# Mutating a nanobody against a Bacteroidales PIN domain protein

The target was a PIN domain-containing protein from Bacteroidales, possibly one domain of it: MENNCVLLDTSFFIRLLNAEDPLHDNAMGYFRYFLQHDFVIKVSTIAIAEYCVKGEADDLPLKNMQIVPFNFDHALRAGKMIAEVYAEKKRRGASITPRAVVPNDTKMFAQADVELDINYYGTADVECKKVYELIKSAEGQLNFNFIDITIPYTQYFGLLDF

The starting binder was a nanobody (VHH): QVQLQESGGGSVQPGGSLTLSCAASGYTKSIVSTGWFRQAPGKENEGVAAIFTNDDITTYADSVKGRFTISRDNAKDTVYLRMNSLKPEDTAIYYCASRVPPGKYTPAIDYWGQGTQVTVSS

Predicted starting complex, target first:
Amino acid sequence: MENNCVLLDTSFFIRLLNAEDPLHDNAMGYFRYFLQHDFVIKVSTIAIAEYCVKGEADDLPLKNMQIVPFNFDHALRAGKMIAEVYAEKKRRGASITPRAVVPNDTKMFAQADVELDINYYGTADVECKKVYELIKSAEGQLNFNFIDITIPYTQYFGLLDF
Amino acid sequence: QVQLQESGGGSVQPGGSLTLSCAASGYTKSIVSTGWFRQAPGKENEGVAAIFTNDDITTYADSVKGRFTISRDNAKDTVYLRMNSLKPEDTAIYYCASRVPPGKYTPAIDYWGQGTQVTVSS
């Protein structure tokens, strides 16, 4: 079997890199779990750009990770995801502008969906989870498993709900 | 496919001890976690303890913390539940379970044993 692969977003690294963050222990638990189980850890160029609004690239543990550039196939997939969301909103009577902004979360979901080896997407962001659920509802199926790291890794990967 | 076989159940007096075993066979390399559930008559199935295959991190239900210990042998194909200070409320059928996590295109799969009876009574 090929190794598991996880794409992690900006919110994960913010929690990981701040020892006083309420989610630091969860983020550290996941990061250690991924390394111990031979996961390939990936980060999008989009997440690096978001992090660098306030942080420095040298803060990130880049030597433990592979960088995923945002490419043409990712762009096509991201556009379709948002188009399906707005089609669903229109069927429910919501007012929608003809051209929508494609959120960065959606772009990174498109990367995880398209890349053959990415089987997990991890985030600490509640708003990212809401976007994921909206896209999944509109699309029916996405080709990756979503990790909300507010759930400890022992509960996410383990047999027990606690 | 994975097959799980429990053993070690039986009857003991309150305060006694038992050790349950769960032997895994088949394609065990994909198992990420193995653990124990129990079901008393007329009650819902409840999680008891679990252990992770790579780092041996353990989790326990509050009702068994400090009394039960889950462990794994060096071969990593057998998981044990050592139950100390047993109480009548620990009486149940104990089931071993193992989890294979989902892949990109495959769902998560949980495998179950047939169960072993533990009875705690005077």
């Amino acid at each position: 079997m090929e190794n598991n692969c996880v794409l992690l977003d900006t919110s994960f690294f913010i929690r990981l890199l701040n020892a006083e963050d309420p989610l630091h222990d969860n983020a550290m638990g996941y990061f250690r779990y991924f390394l111990q189980h031979d996961f390939v850890i990936k980060v999008s160029t989009i997440a690096i750009a978001e992090y660098c609004v306030k942080g420095e690239a040298d803060d990130l543990p880049l030597k433990n990770m592979q960088i995923v550039p945002f490419n043409f196939d990712h762009a096509l997939r991201a556009g379709k995801m948002i188009a399906e969301v707005y089609a669903e909103k229109k069927r429910r009577g919501a007012s929608i502008t003809p051209r929508a902004v494609v959120p960065n979360d959606t772009k990174m979901f498109a990367q995880a969906d398209v890349e053959l080896d990415i089987n997990y997407y991890g985030t600490a962001d509640v708003e990212c989870k809401k976007v994921y659920e909206l896209i999944k509802s509109a699309e029916g199926q996405l080709n990756f498993n979503f990790i909300d790291i507010t759930i400890p890794y022992t509960q996410y990967f383990g047999l027990l709900d606690f | 496919q994975v097959q799980l076989q429990e053993s070690g159940g039986g009857s003991v007096q309150p305060g006694g001890s038992l050790t349950l075993s769960c032997a895994a066979s088949g394609y065990t390399k994909s198992i990420v976690s193995t653990g124990w559930f129990r079901q008393a008559p007329g009650k819902e199935n409840e999680g008891v303890a679990a252990i992770f295959t790579n780092d041996d991190i353990t989790t326990y239900a509050d009702s068994v913390k400090g009394r039960f210990t889950i462990s794994r042998d060096n071969a990593k194909d057998t998981v044990y539940l050592r139950m100390n200070s047993l109480k009548p409320e620990d009486t149940a059928i104990y089931y071993c379970a193992s989890r294979v996590p989902p892949g990109k295109y495959t769902p998560a799969i949980d495998y179950w044993g047939q169960g072993t009876q533990v009875t705690v009574s005077s």

The site centred on the target's largely hydrophobic C-terminal stretch, Y153 to F162, which ran from a helix into a loop. It also took in the target's helical Y33, Q36 and H37, and a patch formed by the segment from A112 to Y120 together with N143 to N145. Numbering is sequential along each chain and follows no antibody scheme.

All structures, and all effects on binding, were computed rather than measured. Each variant was made from, and compared with, the best design so far, called the reference.

## 1. K104Y

With K104Y in place, the target was predicted to be engaged far worse than by the starting design. K104, in CDR3, had hydrogen-bonded to the backbone of target A112, D113, E115, I118 and N143, and the variant could not be placed with confidence. A lysine's ammonium group suits a cluster of backbone carbonyls, and a bulky, neutral tyrosine probably could not stand in for it.

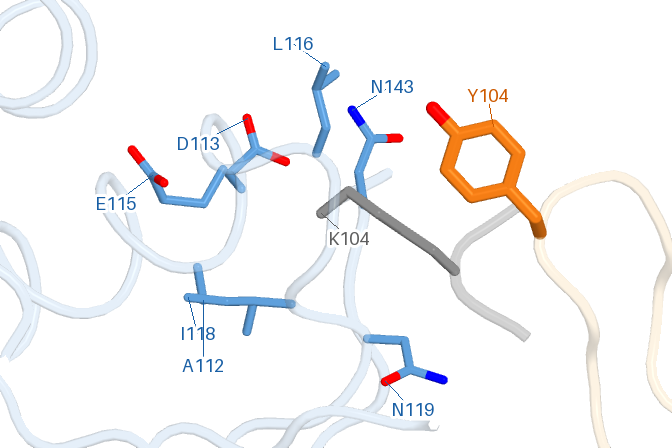
K104Y laid onto the earlier pose, with the old side chain gray, the new one orange, and target residues including A112, D113, E115, I118 and N143 blue. Each close-up shows one of several predicted models, with close polar atoms joined by dashes; the text follows the consensus of the predictions, so the two can differ.

## 2. A50F

A50F is worth a look, because it sharply impaired predicted binding. The CDR2 alanine had rested against target L160, and with phenylalanine no reliable complex emerged. The surroundings were hydrophobic, but there was probably too little room beside the target's tail for a ring.

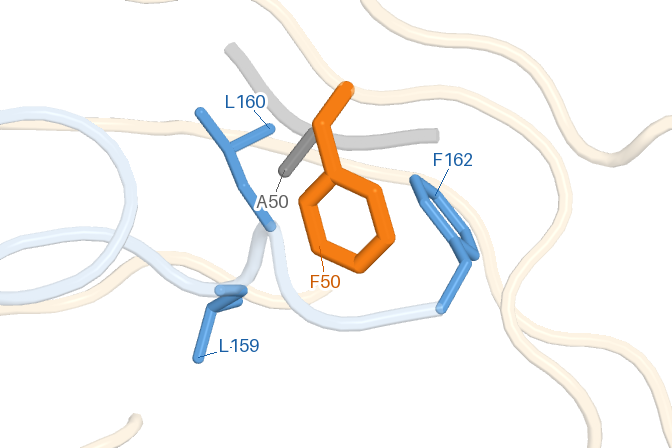
A50F beside target L159, L160 and F162.

## 3. D55E

Under D55E, modelled binding was worse. D55, in CDR2, had only grazed target Q36 and Y153. The longer glutamate lay against target H37 instead, and binder T59 picked up target F162. The charge was unchanged, and these added contacts do not explain the decline.

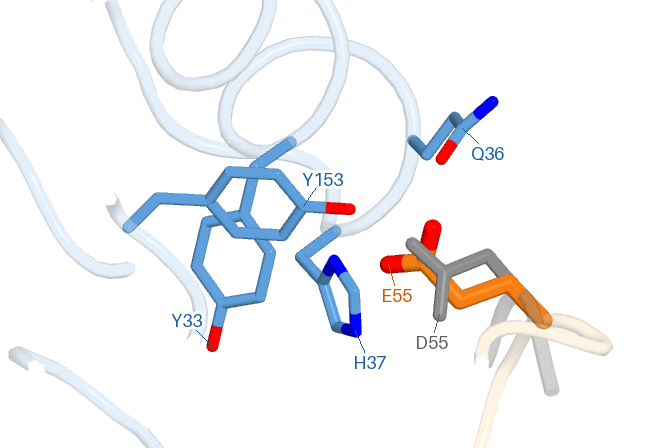
D55E with target Y33, Q36, H37 and Y153.

## 4. R99K

With R99K, the nanobody was expected to engage the target far less well than the reference did. The CDR3 arginine had hydrogen-bonded to the backbone of target G158 and lain along G158 and L159. Lysine kept the charge but gave no dependable pose, suggesting that arginine's reach or its flat guanidinium group mattered.

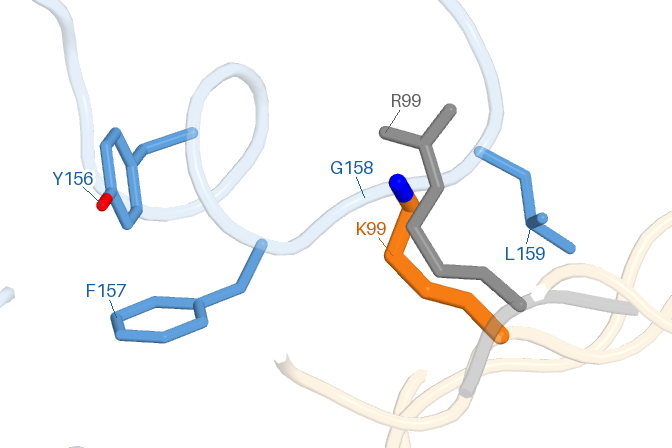
R99K next to target Y156, F157, G158 and L159.

## 5. F52Y

F52Y deserves mention because it greatly weakened computed binding. F52, in CDR2, had nestled among target Y33, T154, F157 and G158. One added hydroxyl left the binding mode uncertain, perhaps because this niche had neither space nor a partner for a polar group.

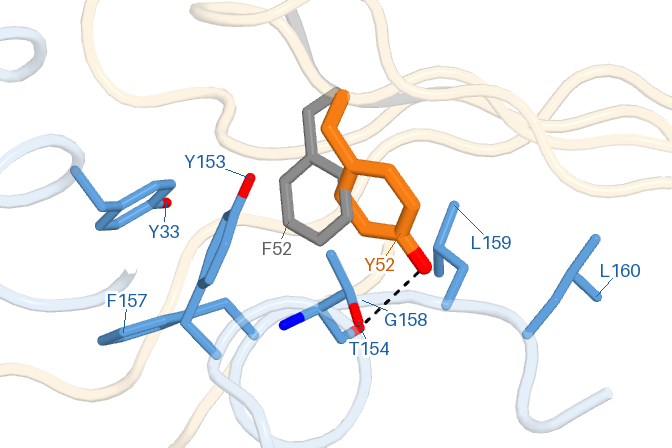
F52Y among target Y33, T154, F157 and G158.

## 6. S33G

Under S33G, predicted binding was far worse. The CDR1 serine had only brushed target G158 and L159, so lost contacts hardly explain why the glycine variant had no convincing pose. Removing the side chain may have loosened the loop or left a gap against the target's tail.

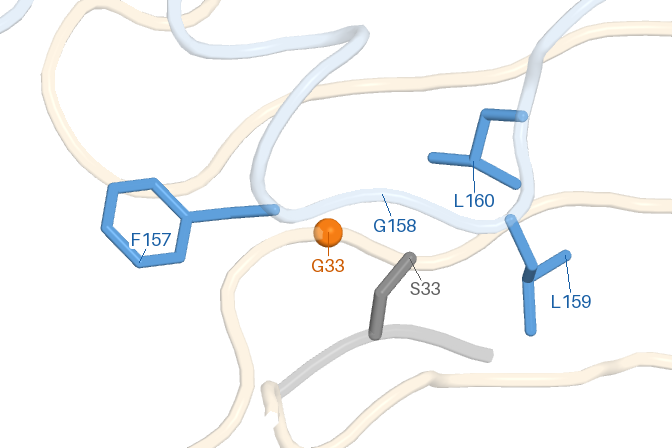
S33G near target F157, G158, L159 and L160.

## 7. S33H

With S33H in place, the target was predicted to be engaged better than by the reference. Where serine had made only glancing contact, histidine pressed against target G158 and L159 and hydrogen-bonded to the L159 backbone. It plausibly filled spare room while satisfying an exposed peptide group.

Nearby contacts shifted too. Binder F37 and A50 exchanged target L160 for F162, which binder T59 also gained and binder A61 lost. S33H was carried forward as the new reference.

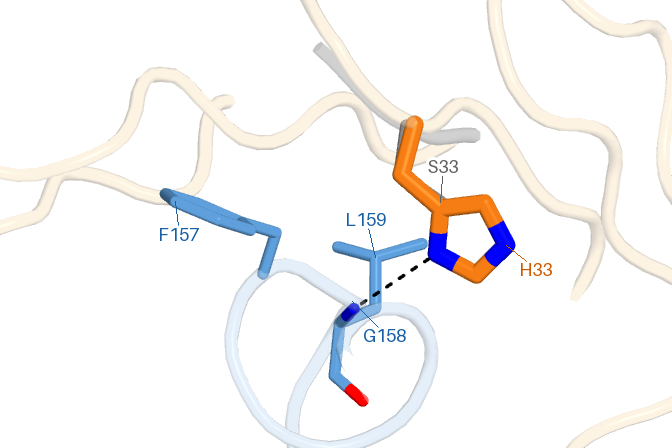
S33H with target F157, G158 and L159.

## 8. P101S

P101S is of interest because it severely impaired modelled binding. The CDR3 proline had sat against target F157, and the serine variant found no clear placement. Proline offers an aromatic ring a nonpolar face and also restrains its own backbone, so either property could have been missed.

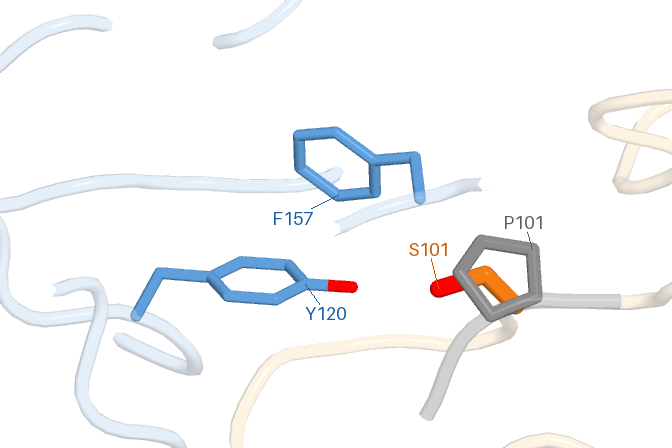
P101S laid onto the earlier pose, beside target Y120 and F157.

## 9. Y27I

Under Y27I, predicted binding was essentially unaffected. Neither residue at this CDR1 position kept a steady contact with the target, which probably explains the tolerance. Binder F37 and A50 switched from target F162 back to L160, and binder T59 gained L160, with no evident net effect. The mutation was not kept.

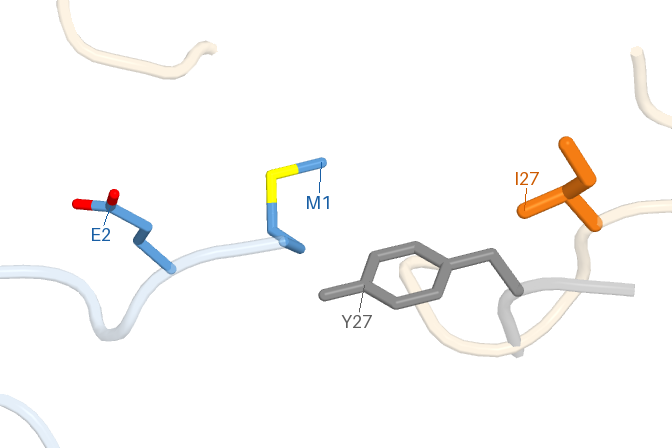
Y27I with target M1 and E2.

## 10. F52Q

With F52Q, computed engagement of the target fell far below that of the reference. The phenylalanine had been in contact with target T154, F157 and G158, and glutamine yielded no trustworthy complex. Taken with F52Y, this suggested a niche that needed a nonpolar side chain of closely matching shape.

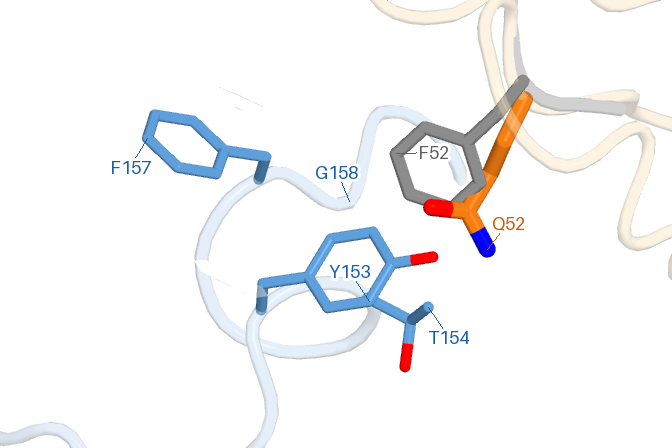
F52Q beside target Y153, T154, F157 and G158.

## 11. H33E

H33E merits a look, since it greatly reduced predicted binding. Histidine had covered target G158 and L159 and bonded to the L159 backbone, whereas the glutamate variant could not be positioned reliably. Glutamate lacks the ring, normally donates no side-chain hydrogen bond and is costly to bury, any of which might account for the loss.

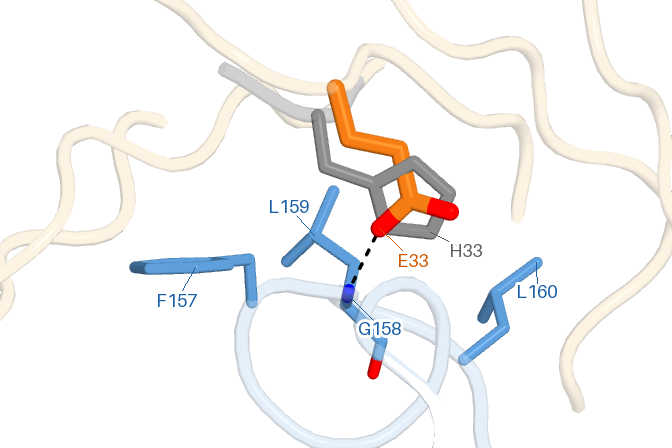
H33E against target F157, G158, L159 and L160.

## 12. Y105H

Under Y105H, binding was expected to be worse. Both rings at this CDR3 position leaned on target N143, and binder D110 even gained a hydrogen bond to the backbone of target L160. The contacts leave the result unexplained, although the smaller ring may have covered N143 less well.

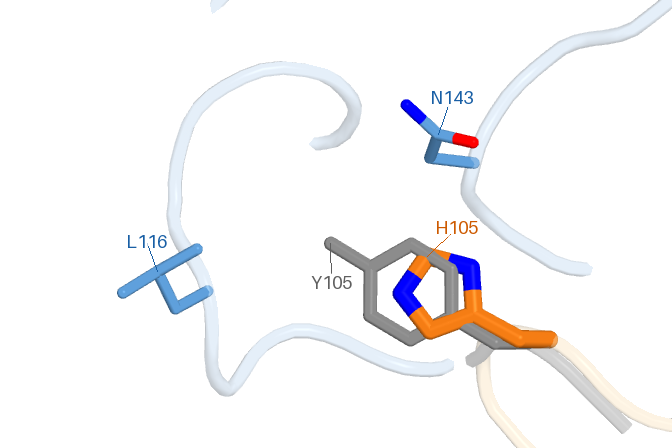
Y105H near target L116 and N143.

## 13. P101M

With P101M in place, the target was predicted to be held far less well than by the reference. Methionine might have replaced proline's nonpolar contact with target F157, yet no credible pose resulted. Since polar and hydrophobic replacements both fared badly, proline's compact shape or its restraint on CDR3 was probably what counted.

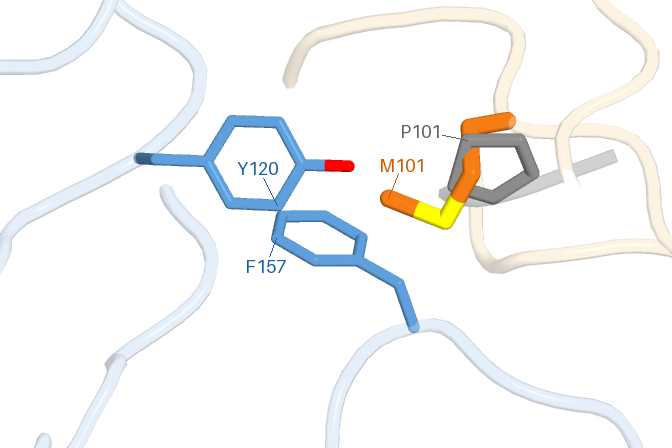
P101M laid onto the earlier pose, with target Y120 and F157.

## 14. R99L

R99L is worth noting because it left modelled binding much weaker. In the reference, arginine touched target L159 and L160 and hydrogen-bonded to the G158 backbone. Leucine still lay against target G158 and L159 but could not make that bond. Alongside R99K, this implied that neither nonpolar contact nor charge alone was enough.

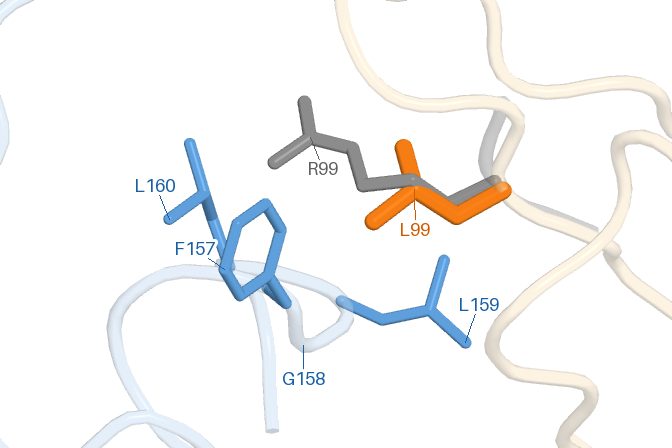
R99L alongside target F157, G158, L159 and L160.

## 15. G103H

Under G103H, computed binding was poorer. The backbone of this CDR3 glycine had hydrogen-bonded to target N145, in a strand. Histidine lost that bond and formed one with target N4 instead. Glycine probably allowed a close approach or backbone conformation that a large side chain disfavored.

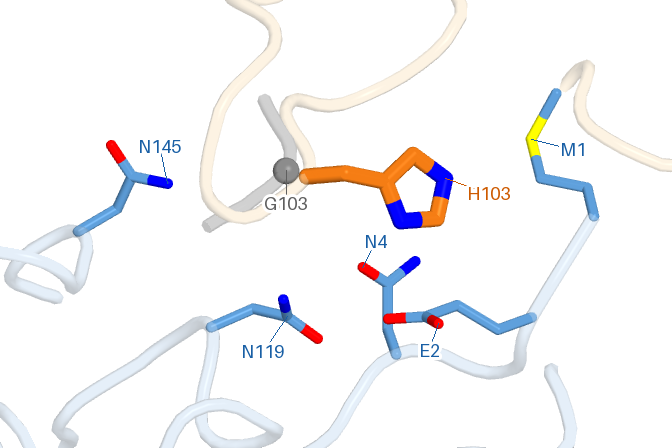
G103H with target N4, N119 and N145.

## 16. A50E

With A50E, predicted engagement was far worse than for the reference. The alanine by now touched target F162, and glutamate left the complex without a well-defined arrangement. As with A50F, extra bulk was a likely cause, here perhaps compounded by a charge beside the hydrophobic tail.

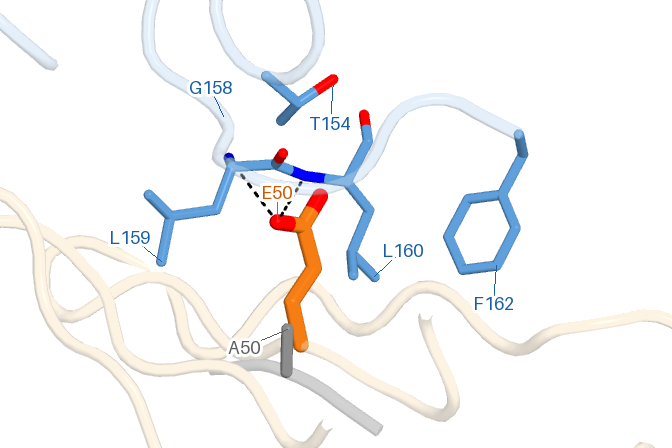
A50E near target L159, L160 and F162.

## 17. N54V

N54V is worth a look, because it improved predicted binding. The CDR2 asparagine had hydrogen-bonded to the backbone of target Q36 and touched H37. Valine gave up the bond and sat against both residues, so a compact nonpolar group may have suited this helical surface better.

Binder D110 also gained a hydrogen bond to the backbone of target L160. The same bond had appeared in the poorer Y105H variant, so it did not guarantee a gain. N54V was kept.

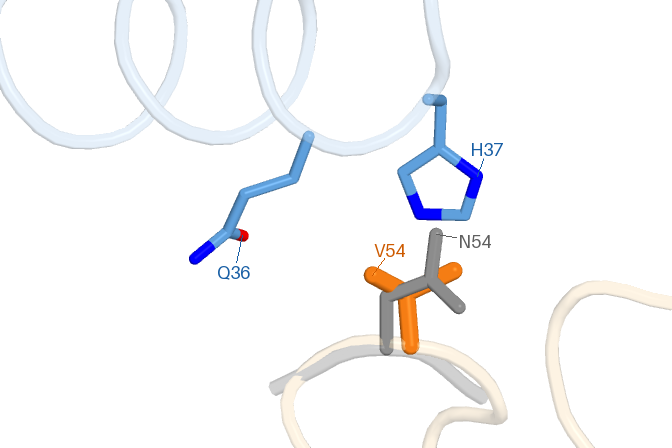
N54V beside target Q36 and H37.

## What the target wants from a binder

The best design carried S33H and N54V and was predicted to bind far better than the start, with a confidently modelled interface: QVQLQESGGGSVQPGGSLTLSCAASGYTKSIVHTGWFRQAPGKENEGVAAIFTVDDITTYADSVKGRFTISRDNAKDTVYLRMNSLKPEDTAIYYCASRVPPGKYTPAIDYWGQGTQVTVSS

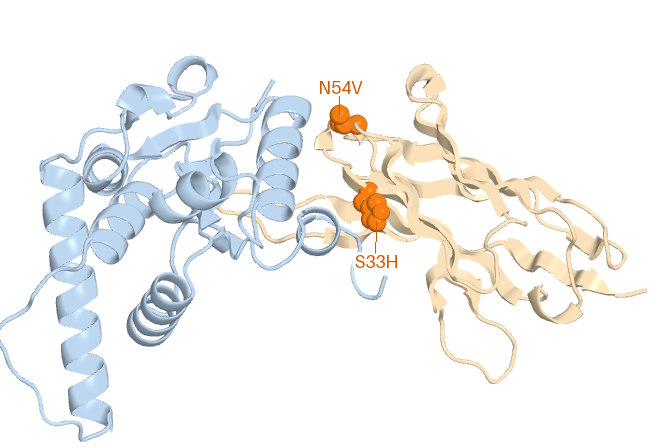
The whole final complex, with the target pale blue, the binder pale orange and the side chains from S33H and N54V as orange spheres.

The predictions favor a binder that holds the target's C-terminal stretch by both its backbone and its side chains. Binder H33 and R99 supplied hydrogen bonds to the backbone of target L159 and G158, respectively. Around them, the preferred surface was close-fitting and nonpolar, with phenylalanine at binder position 52, proline at 101 and a small alanine at 50. Framework F37 also touched the tail but was never varied.

At the target's other patch, the predictions favor binder K104 for reaching a cluster of backbone groups, G103 for approaching target N145, and Y105 for lying on target N143. Against target Q36 and H37, they prefer valine to asparagine at binder position 54, and aspartate to glutamate at 55.

They argue against bulk at binder position 50, polar groups at 52, glycine or glutamate at 33, and giving up P101 or K104. Even the conservative-looking R99K and F52Y carried large predicted losses, whereas both gains came from replacing a small polar residue with one that lay more fully against the target.